Researcher: The target is a DNA-binding XRE family transcriptional regulator from Eubacteriales: MDKININYVEIGNRIRTAREAQGLTQEEASEKCDITTAFYGNIERGDRKMSVETLFKISIGLGVSADTLLFGKVSQKSEEALRLLLGIQGKVDEKQFEKYLLIIKNIATIIERL

The starting design is an antibody Fv: VH: QITLKESGPTLVKPTQTLTLTCTFSGFSLSRRFLGFSWIRQPPGKALEWLASINSNDKKSNNPSLKSRLTVTKDTSKNQVVLTMTNMDPVDTATYYCARIIPRSYGGLVLDVWGQGTLVTVSS VL: DIQMTQSPSSLSTSVGDRVTITCRASQGVSNRLAWYQQKPGKAPKLLIYAAFLLKSGVASRFSGSGSGTDFTFTISSLQPEDVATYFCQQSLGGTATFGQGTKLEIK

A model of the two together, with the target as the first chain:
């Protein structure tokens, strides 16, 4: 099985877009993501591979699904609905949170098969 | 780095109303991202969550104490205020103010705590 | 109301030993579980959230695992500065409930 190539520059760009959409500085975003500002900056530039734990921290910190960050393959309407649910309330019910965890797991499986 | 400090009376008589103020400072995040909780700990006992006010100004109270608790946030003064009515000797505890971890969703995870203030309720 | 039960209530071990503390929720809390350290006379300090995520700046010898109702907190190699009381906390649904605590001492 060939090695999977992940485009960390594209992921970093999606993370930066999510931060800028919320009007956050890198310092503010890194605090919300529970990582250092230096590490956050490297991630936005695509200079660092991130662990699954770090991806999860960024997802919950910025309120953007890991699927959107990894692939950007969410319809514009789905992304807008997600932003409304996650960004306005700051609350996600338990079924929705479990769906995000399941999506992350399934994405990892798909990446292994590409 | 945000710091939190509790202030208020250290001695309260039974039936009186307790008012505690939490003053926050040294923060880099915009105030719109800040949420806070009040927690108490009787001497030698477990922590008990009292009330919260999140970054969207939504309030929640411990159901067992719901009617006794009021939490408010005054961002212009960098203050969060807890009011607890009808104090009883069993309410003797150290009272803490804590910041709710600043993230877009999730539960009441408390990442920065004040030093706490001991409140004694004696007859 | 969700109750949290920790085990053991106290523990005495040697420096360098592996420490395991468990926490059981009366109903499922998904991964909405945090672990706090409280040293005598001080406020609690967050170590772990979402059952397994290490708070930034916390030593890597601390870890957490579990989901649903059964959770485990581990110190891989006990250090003298780890003497404290440890609390689990569920954070499901906009409420919070703490375990009764586990007092950790060195022999």

How does it sit on the target?

Modeller: Every structure and binding outcome here comes from computation, with nothing measured. Residues are numbered sequentially along each chain, without an antibody scheme.

Heavy-chain CDR-H1 lies against the target helix carrying E28, E31 and K32. In CDR-H3, R99 forms a salt bridge with target E31, while R103, S104 and Y105 gather around target I60. Light-chain F52 and L53 rest against target E53 and F56, and light-chain Y49, K55 and S56 surround target D34.

Researcher: What does heavy-chain S104L with light-chain R32N do?

Modeller: It is predicted to be neutral, so the starting design stays. Leucine gives up serine's hydrogen bonds to the backbone of target I60, G61 and G63, and simply leans on G63. The pose shifts, and light-chain N32 gains a hydrogen bond to target E98, which may offset the loss.

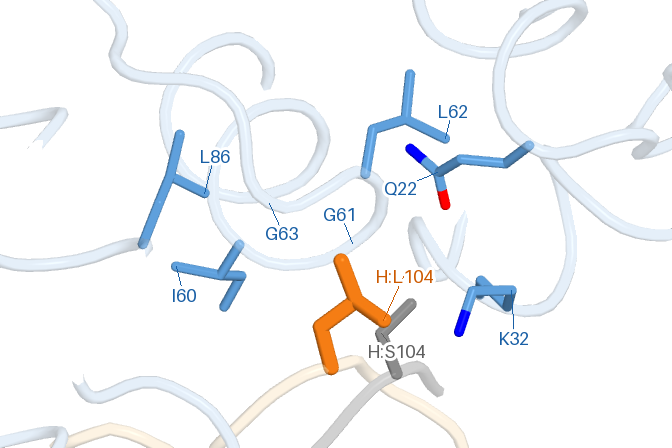
Heavy-chain S104L near target I60, G61 and G63, with the old side chain gray, the new one orange and target residues blue. Here and below, any dashes link polar atoms that lie close in one sampled model; a bond that most other predictions lack is treated as absent in the text.

Researcher: And heavy-chain R99K with light-chain S56K?

Modeller: Predicted binding is essentially unchanged, and neither is kept. Heavy-chain K99 only grazes target E31, losing the salt bridge. Light-chain K56 retains the backbone hydrogen bond to target D34 and also reaches I35. The pose shifts, and loss and gain may cancel.

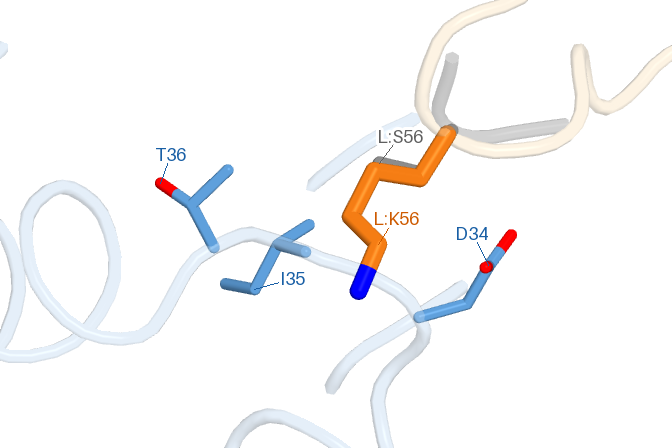
Light-chain S56K beside target D34, I35 and T36.

Researcher: What about heavy-chain F33I with light-chain F52W?

Modeller: That pair is predicted to impair binding and is dropped. Heavy-chain F33 lay against target L24 and K32, and light-chain F52 against target E53 and F56. Branched isoleucine or bulkier tryptophan may fit less well, but the complex is too uncertain to show new contacts.

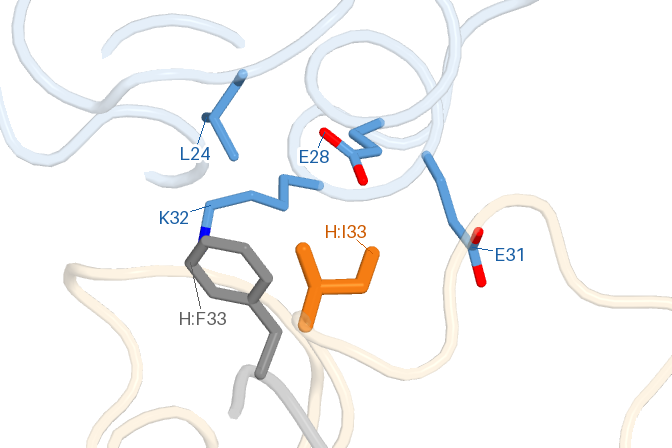
Heavy-chain F33I near target L24, E28, E31 and K32.

Researcher: How does heavy-chain R103S with light-chain F52D/L53D fare?

Modeller: It is predicted to be strongly deleterious and is discarded. No reliable placement emerges. Heavy-chain R103 touched target I60, while the light-chain pair covered target E53, F56 and K57. Short, charged aspartates would plausibly cover F56 poorly and repel E53, though the serine may also contribute.

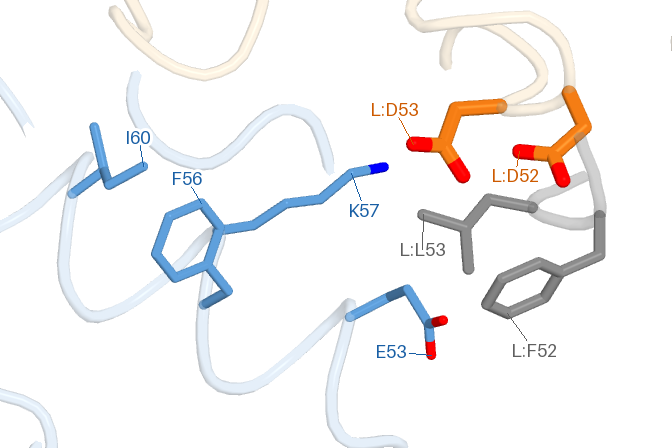
Light-chain F52D/L53D with target E53, F56, K57 and I60.

Researcher: Take heavy-chain S28T with light-chain Y49A/F52L.

Modeller: This is predicted to impair binding severely, so the start stands. Heavy-chain S28 hydrogen-bonded to target E31. Light-chain Y49, a framework residue, hydrogen-bonded to target D34 and lay against K57. Alanine removes both its ring and hydroxyl, a likely cost, but the new arrangement is unclear and no mutation is isolated.

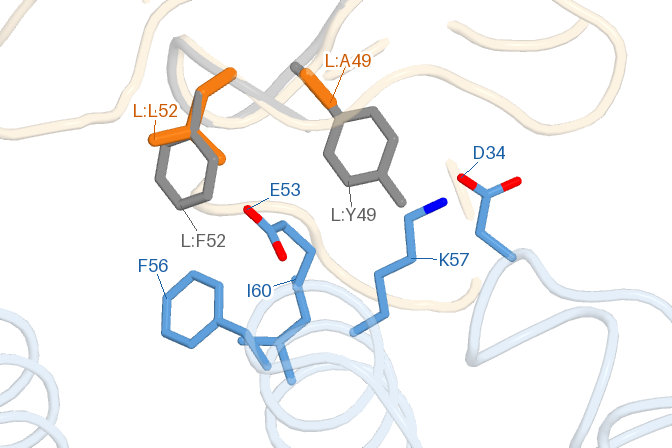
Light-chain Y49A/F52L, laid onto the earlier design's pose, near target D34, F56 and K57.

Researcher: What happens with heavy-chain S28R/S30H/R103L?

Modeller: It is predicted to improve binding and becomes the best design so far. Heavy-chain R28 trades a hydrogen bond to target E31 for contact with E27, bringing positive charge to an acidic patch. Heavy-chain H30 keeps the backbone hydrogen bond to target E28, and heavy-chain L103 offers target I60 a wholly nonpolar partner. The backbone of heavy-chain P102 also gains a hydrogen bond to target K32. The credit belongs to the set.

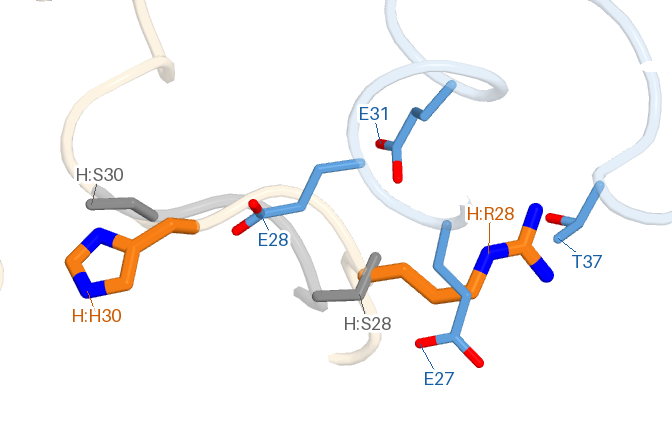
Heavy-chain S28R/S30H beside target E27, E28 and E31.

Researcher: On that background, what does light-chain F52M/L53Y do?

Modeller: The pair is predicted to be deleterious and is not kept. Light-chain F52 touched target F56, whereas methionine finds no lasting partner. Light-chain Y53 still meets target F56 and K57 but loses E53. Thinner coverage of this helix may explain the decline.

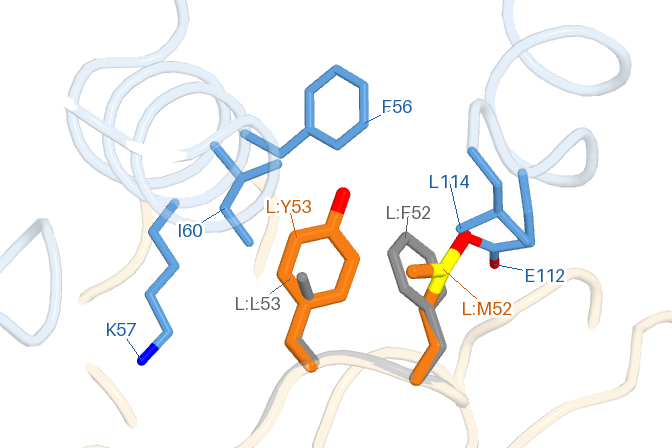
Light-chain F52M/L53Y near target F56, K57 and I60, with the old binder laid onto the new pose.

Researcher: And heavy-chain F33V with light-chain S56D?

Modeller: These are predicted to impair binding, and both are dropped. The smaller heavy-chain V33 loses target L24 and only brushes E31 and K32. Light-chain D56 preserves serine's contacts with target D34, but puts like charges together. Heavy-chain S104 also loses its hydrogen bond to target G63. Added contacts from heavy-chain H30 and P102 apparently do not compensate.

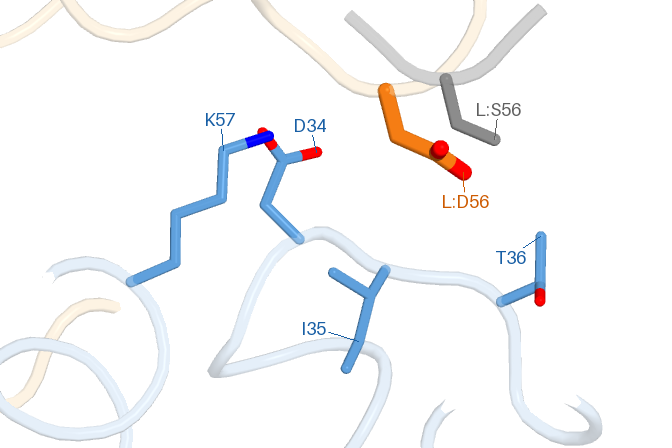
Light-chain S56D with target D34, I35, T36 and K57.

Researcher: What about heavy-chain L29H with light-chain L53Y?

Modeller: The predicted effect is strongly deleterious, so it is set aside. Heavy-chain L29 nestled against target E28 and K32, its backbone hydrogen-bonding to E31. Polar histidine may suit those side chains' carbon stretches less well, but there is no dependable structure to check. Light-chain L53Y has now appeared in two poorer designs, though never alone.

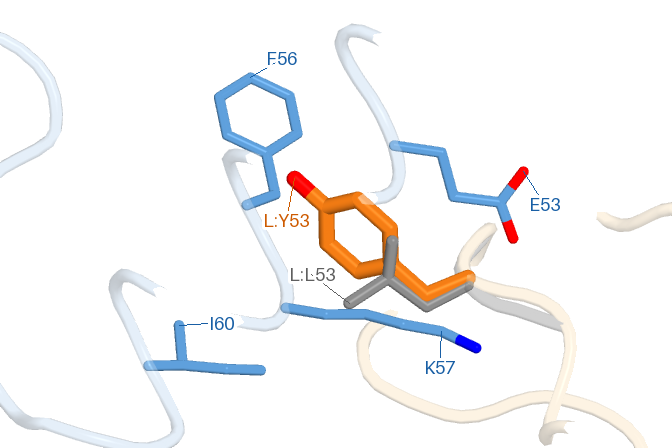
Light-chain L53Y, laid onto the earlier design's pose, near target E53, F56 and K57.

Researcher: How does heavy-chain I100L/S104P compare?

Modeller: It is predicted to be neutral, leaving the best design so far in place. Heavy-chain position 100 makes no consistent target contact either way. Proline loses serine's hydrogen bonds, but heavy-chain Y105 picks up bonds to the backbone of target I60 and G63, perhaps compensating. Light-chain Y49 also lets go of target D34.

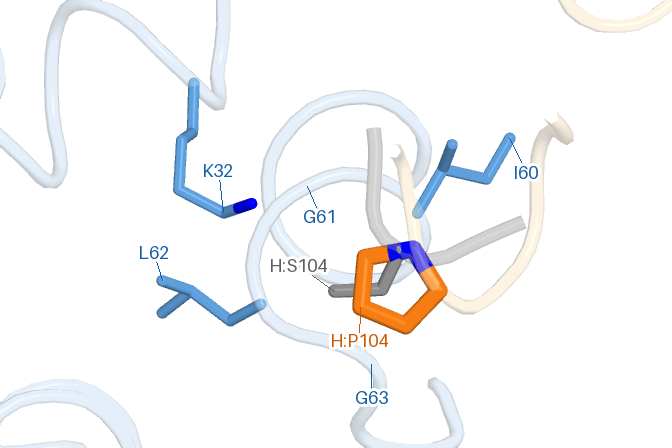
Heavy-chain S104P beside target I60, G61, L62 and G63.

Researcher: Consider heavy-chain Y105I with light-chain R32W.

Modeller: This combination is predicted to be beneficial and is carried forward. Heavy-chain I105 keeps tyrosine's contact with target I60, adds a backbone-to-backbone hydrogen bond there and touches G63. Heavy-chain S104 loses its bond to target G63 but gains bonds to K32 and G61 and contact with L62. The smaller isoleucine may let the loop settle more closely. Light-chain position 32 has no stable contact before or after, so contacts cannot explain any contribution from it.

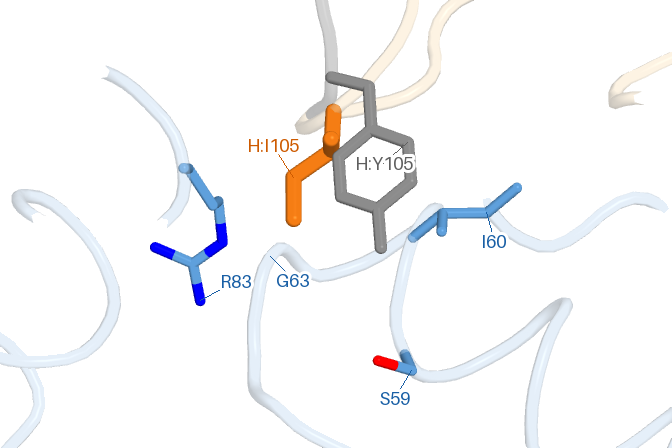
Heavy-chain Y105I near target S59, I60 and G63, with the old binder laid onto the new pose.

Researcher: What does light-chain N31L/L54E do?

Modeller: No real change in binding is predicted, and neither is adopted. Light-chain L31 reaches target F56, where asparagine had no regular contact, without evident benefit. Light-chain position 54 hydrogen-bonds to target K57 through its backbone, which glutamate supplies just as leucine does.

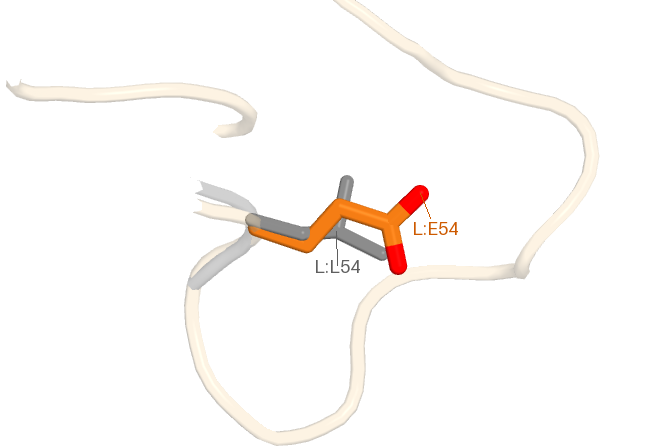
Light-chain L54E, with no target residue close enough to draw.

Researcher: And heavy-chain I101M with light-chain S56K?

Modeller: Together they are predicted to improve binding, giving a new best design so far. Heavy-chain I101 had no persistent contact, whereas the longer, flexible methionine reaches target D34. Light-chain K56 keeps serine's contacts with target D34 and adds I35, and its charge should suit that acidic neighbourhood. S56K was earlier part of a neutral pair on another background, so neither mutation can claim the gain alone.

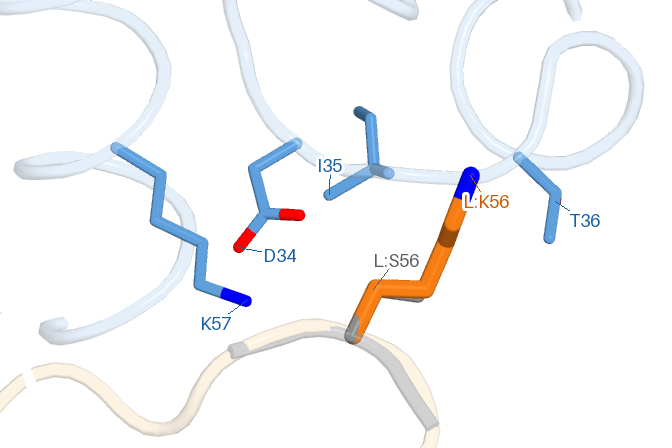
Light-chain S56K near target D34, I35, T36 and K57.

Researcher: What about heavy-chain L103D with light-chain Y49W/K55Q?

Modeller: That is predicted to impair binding greatly and is rejected. The antibody cannot be placed with confidence, so only the old contacts offer clues. Glutamine cannot form light-chain K55's salt bridge with target D34, tryptophan lacks the hydroxyl light-chain Y49 offered that same residue, and heavy-chain D103 would put charge against hydrophobic target I60.

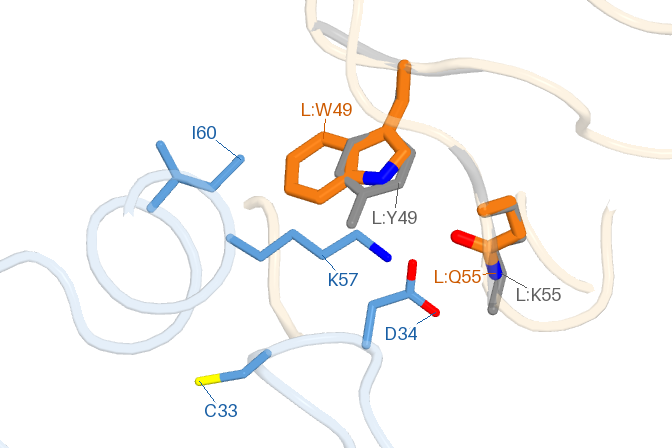
Light-chain Y49W/K55Q, laid onto the earlier design's pose, near target D34, K57 and I60.

Researcher: How does heavy-chain R99Q with light-chain L53T fare?

Modeller: It is predicted to be highly deleterious and is not retained. No trustworthy arrangement emerges. Glutamine removes the charge that paired with target E31, and threonine offers less nonpolar surface to target E53, F56 and K57. The neutral design containing heavy-chain R99K also lost that salt bridge, so the missing positive charge or the threonine may matter more than the bridge itself.

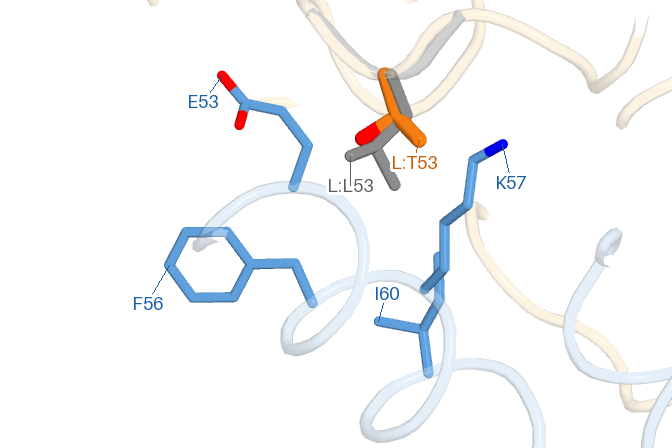
Light-chain L53T, laid onto the earlier design's pose, beside target E53, F56 and K57.

Researcher: And heavy-chain L103Q with light-chain K56R?

Modeller: These are predicted to be neutral and are not carried forward. Heavy-chain Q103 still touches target I60, and light-chain R56 keeps target D34 and I35 while adding T36. New contacts with target I103 and I110 appear, but heavy-chain S104 loses its bond to target K32 and light-chain Y49 leaves target I60, possibly evening things out.

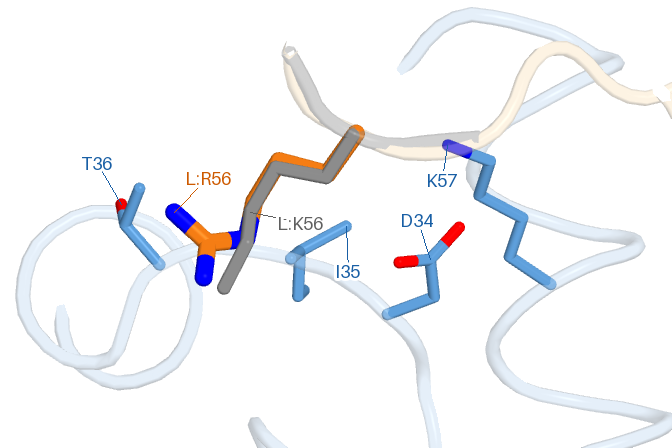
Light-chain K56R near target D34, I35 and T36, with the old binder laid onto the new pose.

Researcher: Which design is best overall?

Modeller: The one with heavy-chain S28R/S30H/I101M/R103L/Y105I and light-chain R32W/S56K, which is predicted to bind far better than the start. In its confidently modelled interface, heavy-chain R28 forms a salt bridge with target E27, and light-chain W32 now touches target I60.

Its sequence is: VH: QITLKESGPTLVKPTQTLTLTCTFSGFRLHRRFLGFSWIRQPPGKALEWLASINSNDKKSNNPSLKSRLTVTKDTSKNQVVLTMTNMDPVDTATYYCARIMPLSIGGLVLDVWGQGTLVTVSS VL: DIQMTQSPSSLSTSVGDRVTITCRASQGVSNWLAWYQQKPGKAPKLLIYAAFLLKKGVASRFSGSGSGTDFTFTISSLQPEDVATYFCQQSLGGTATFGQGTKLEIK

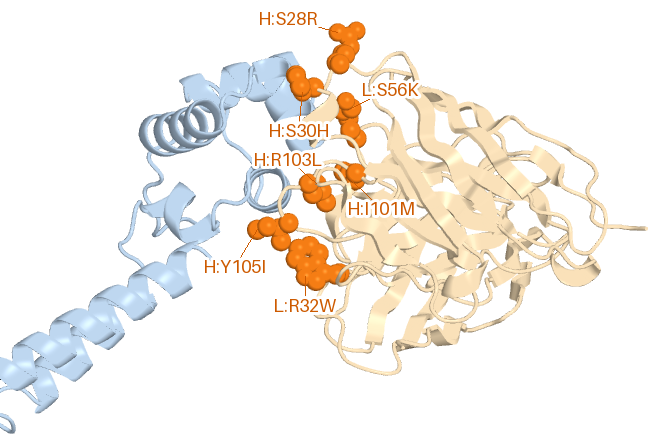
The whole final complex, with the target pale blue, the binder pale orange and side chains that differ from the start as orange spheres.

Researcher: What does this target want from a binder?

Modeller: The predictions favor holding three patches, though the grouped mutations make each preference an inference.

Along target L24 to K32, they favor positive residues at heavy-chain 28 and 99 facing the glutamates, with heavy-chain L29 and F33 supplying nonpolar contact.

Around target D34, they favor light-chain Y49 and K55, lysine or arginine at light-chain 56, and methionine at heavy-chain 101.

Along target E53 to G63, they favor light-chain F52 and L53 over target F56, and leucine or glutamine at heavy-chain 103 against target I60. Heavy-chain S104 and I105 hydrogen-bond to the backbone at that helix's end. Light-chain 54, which contributes through its backbone, appears more tolerant.

The predictions disfavor aspartate beside target D34 or against hydrophobic F56 and I60. They also disfavor designs that shrink heavy-chain F33 or replace light-chain Y49, F52 or L53, even with another large nonpolar or aromatic residue.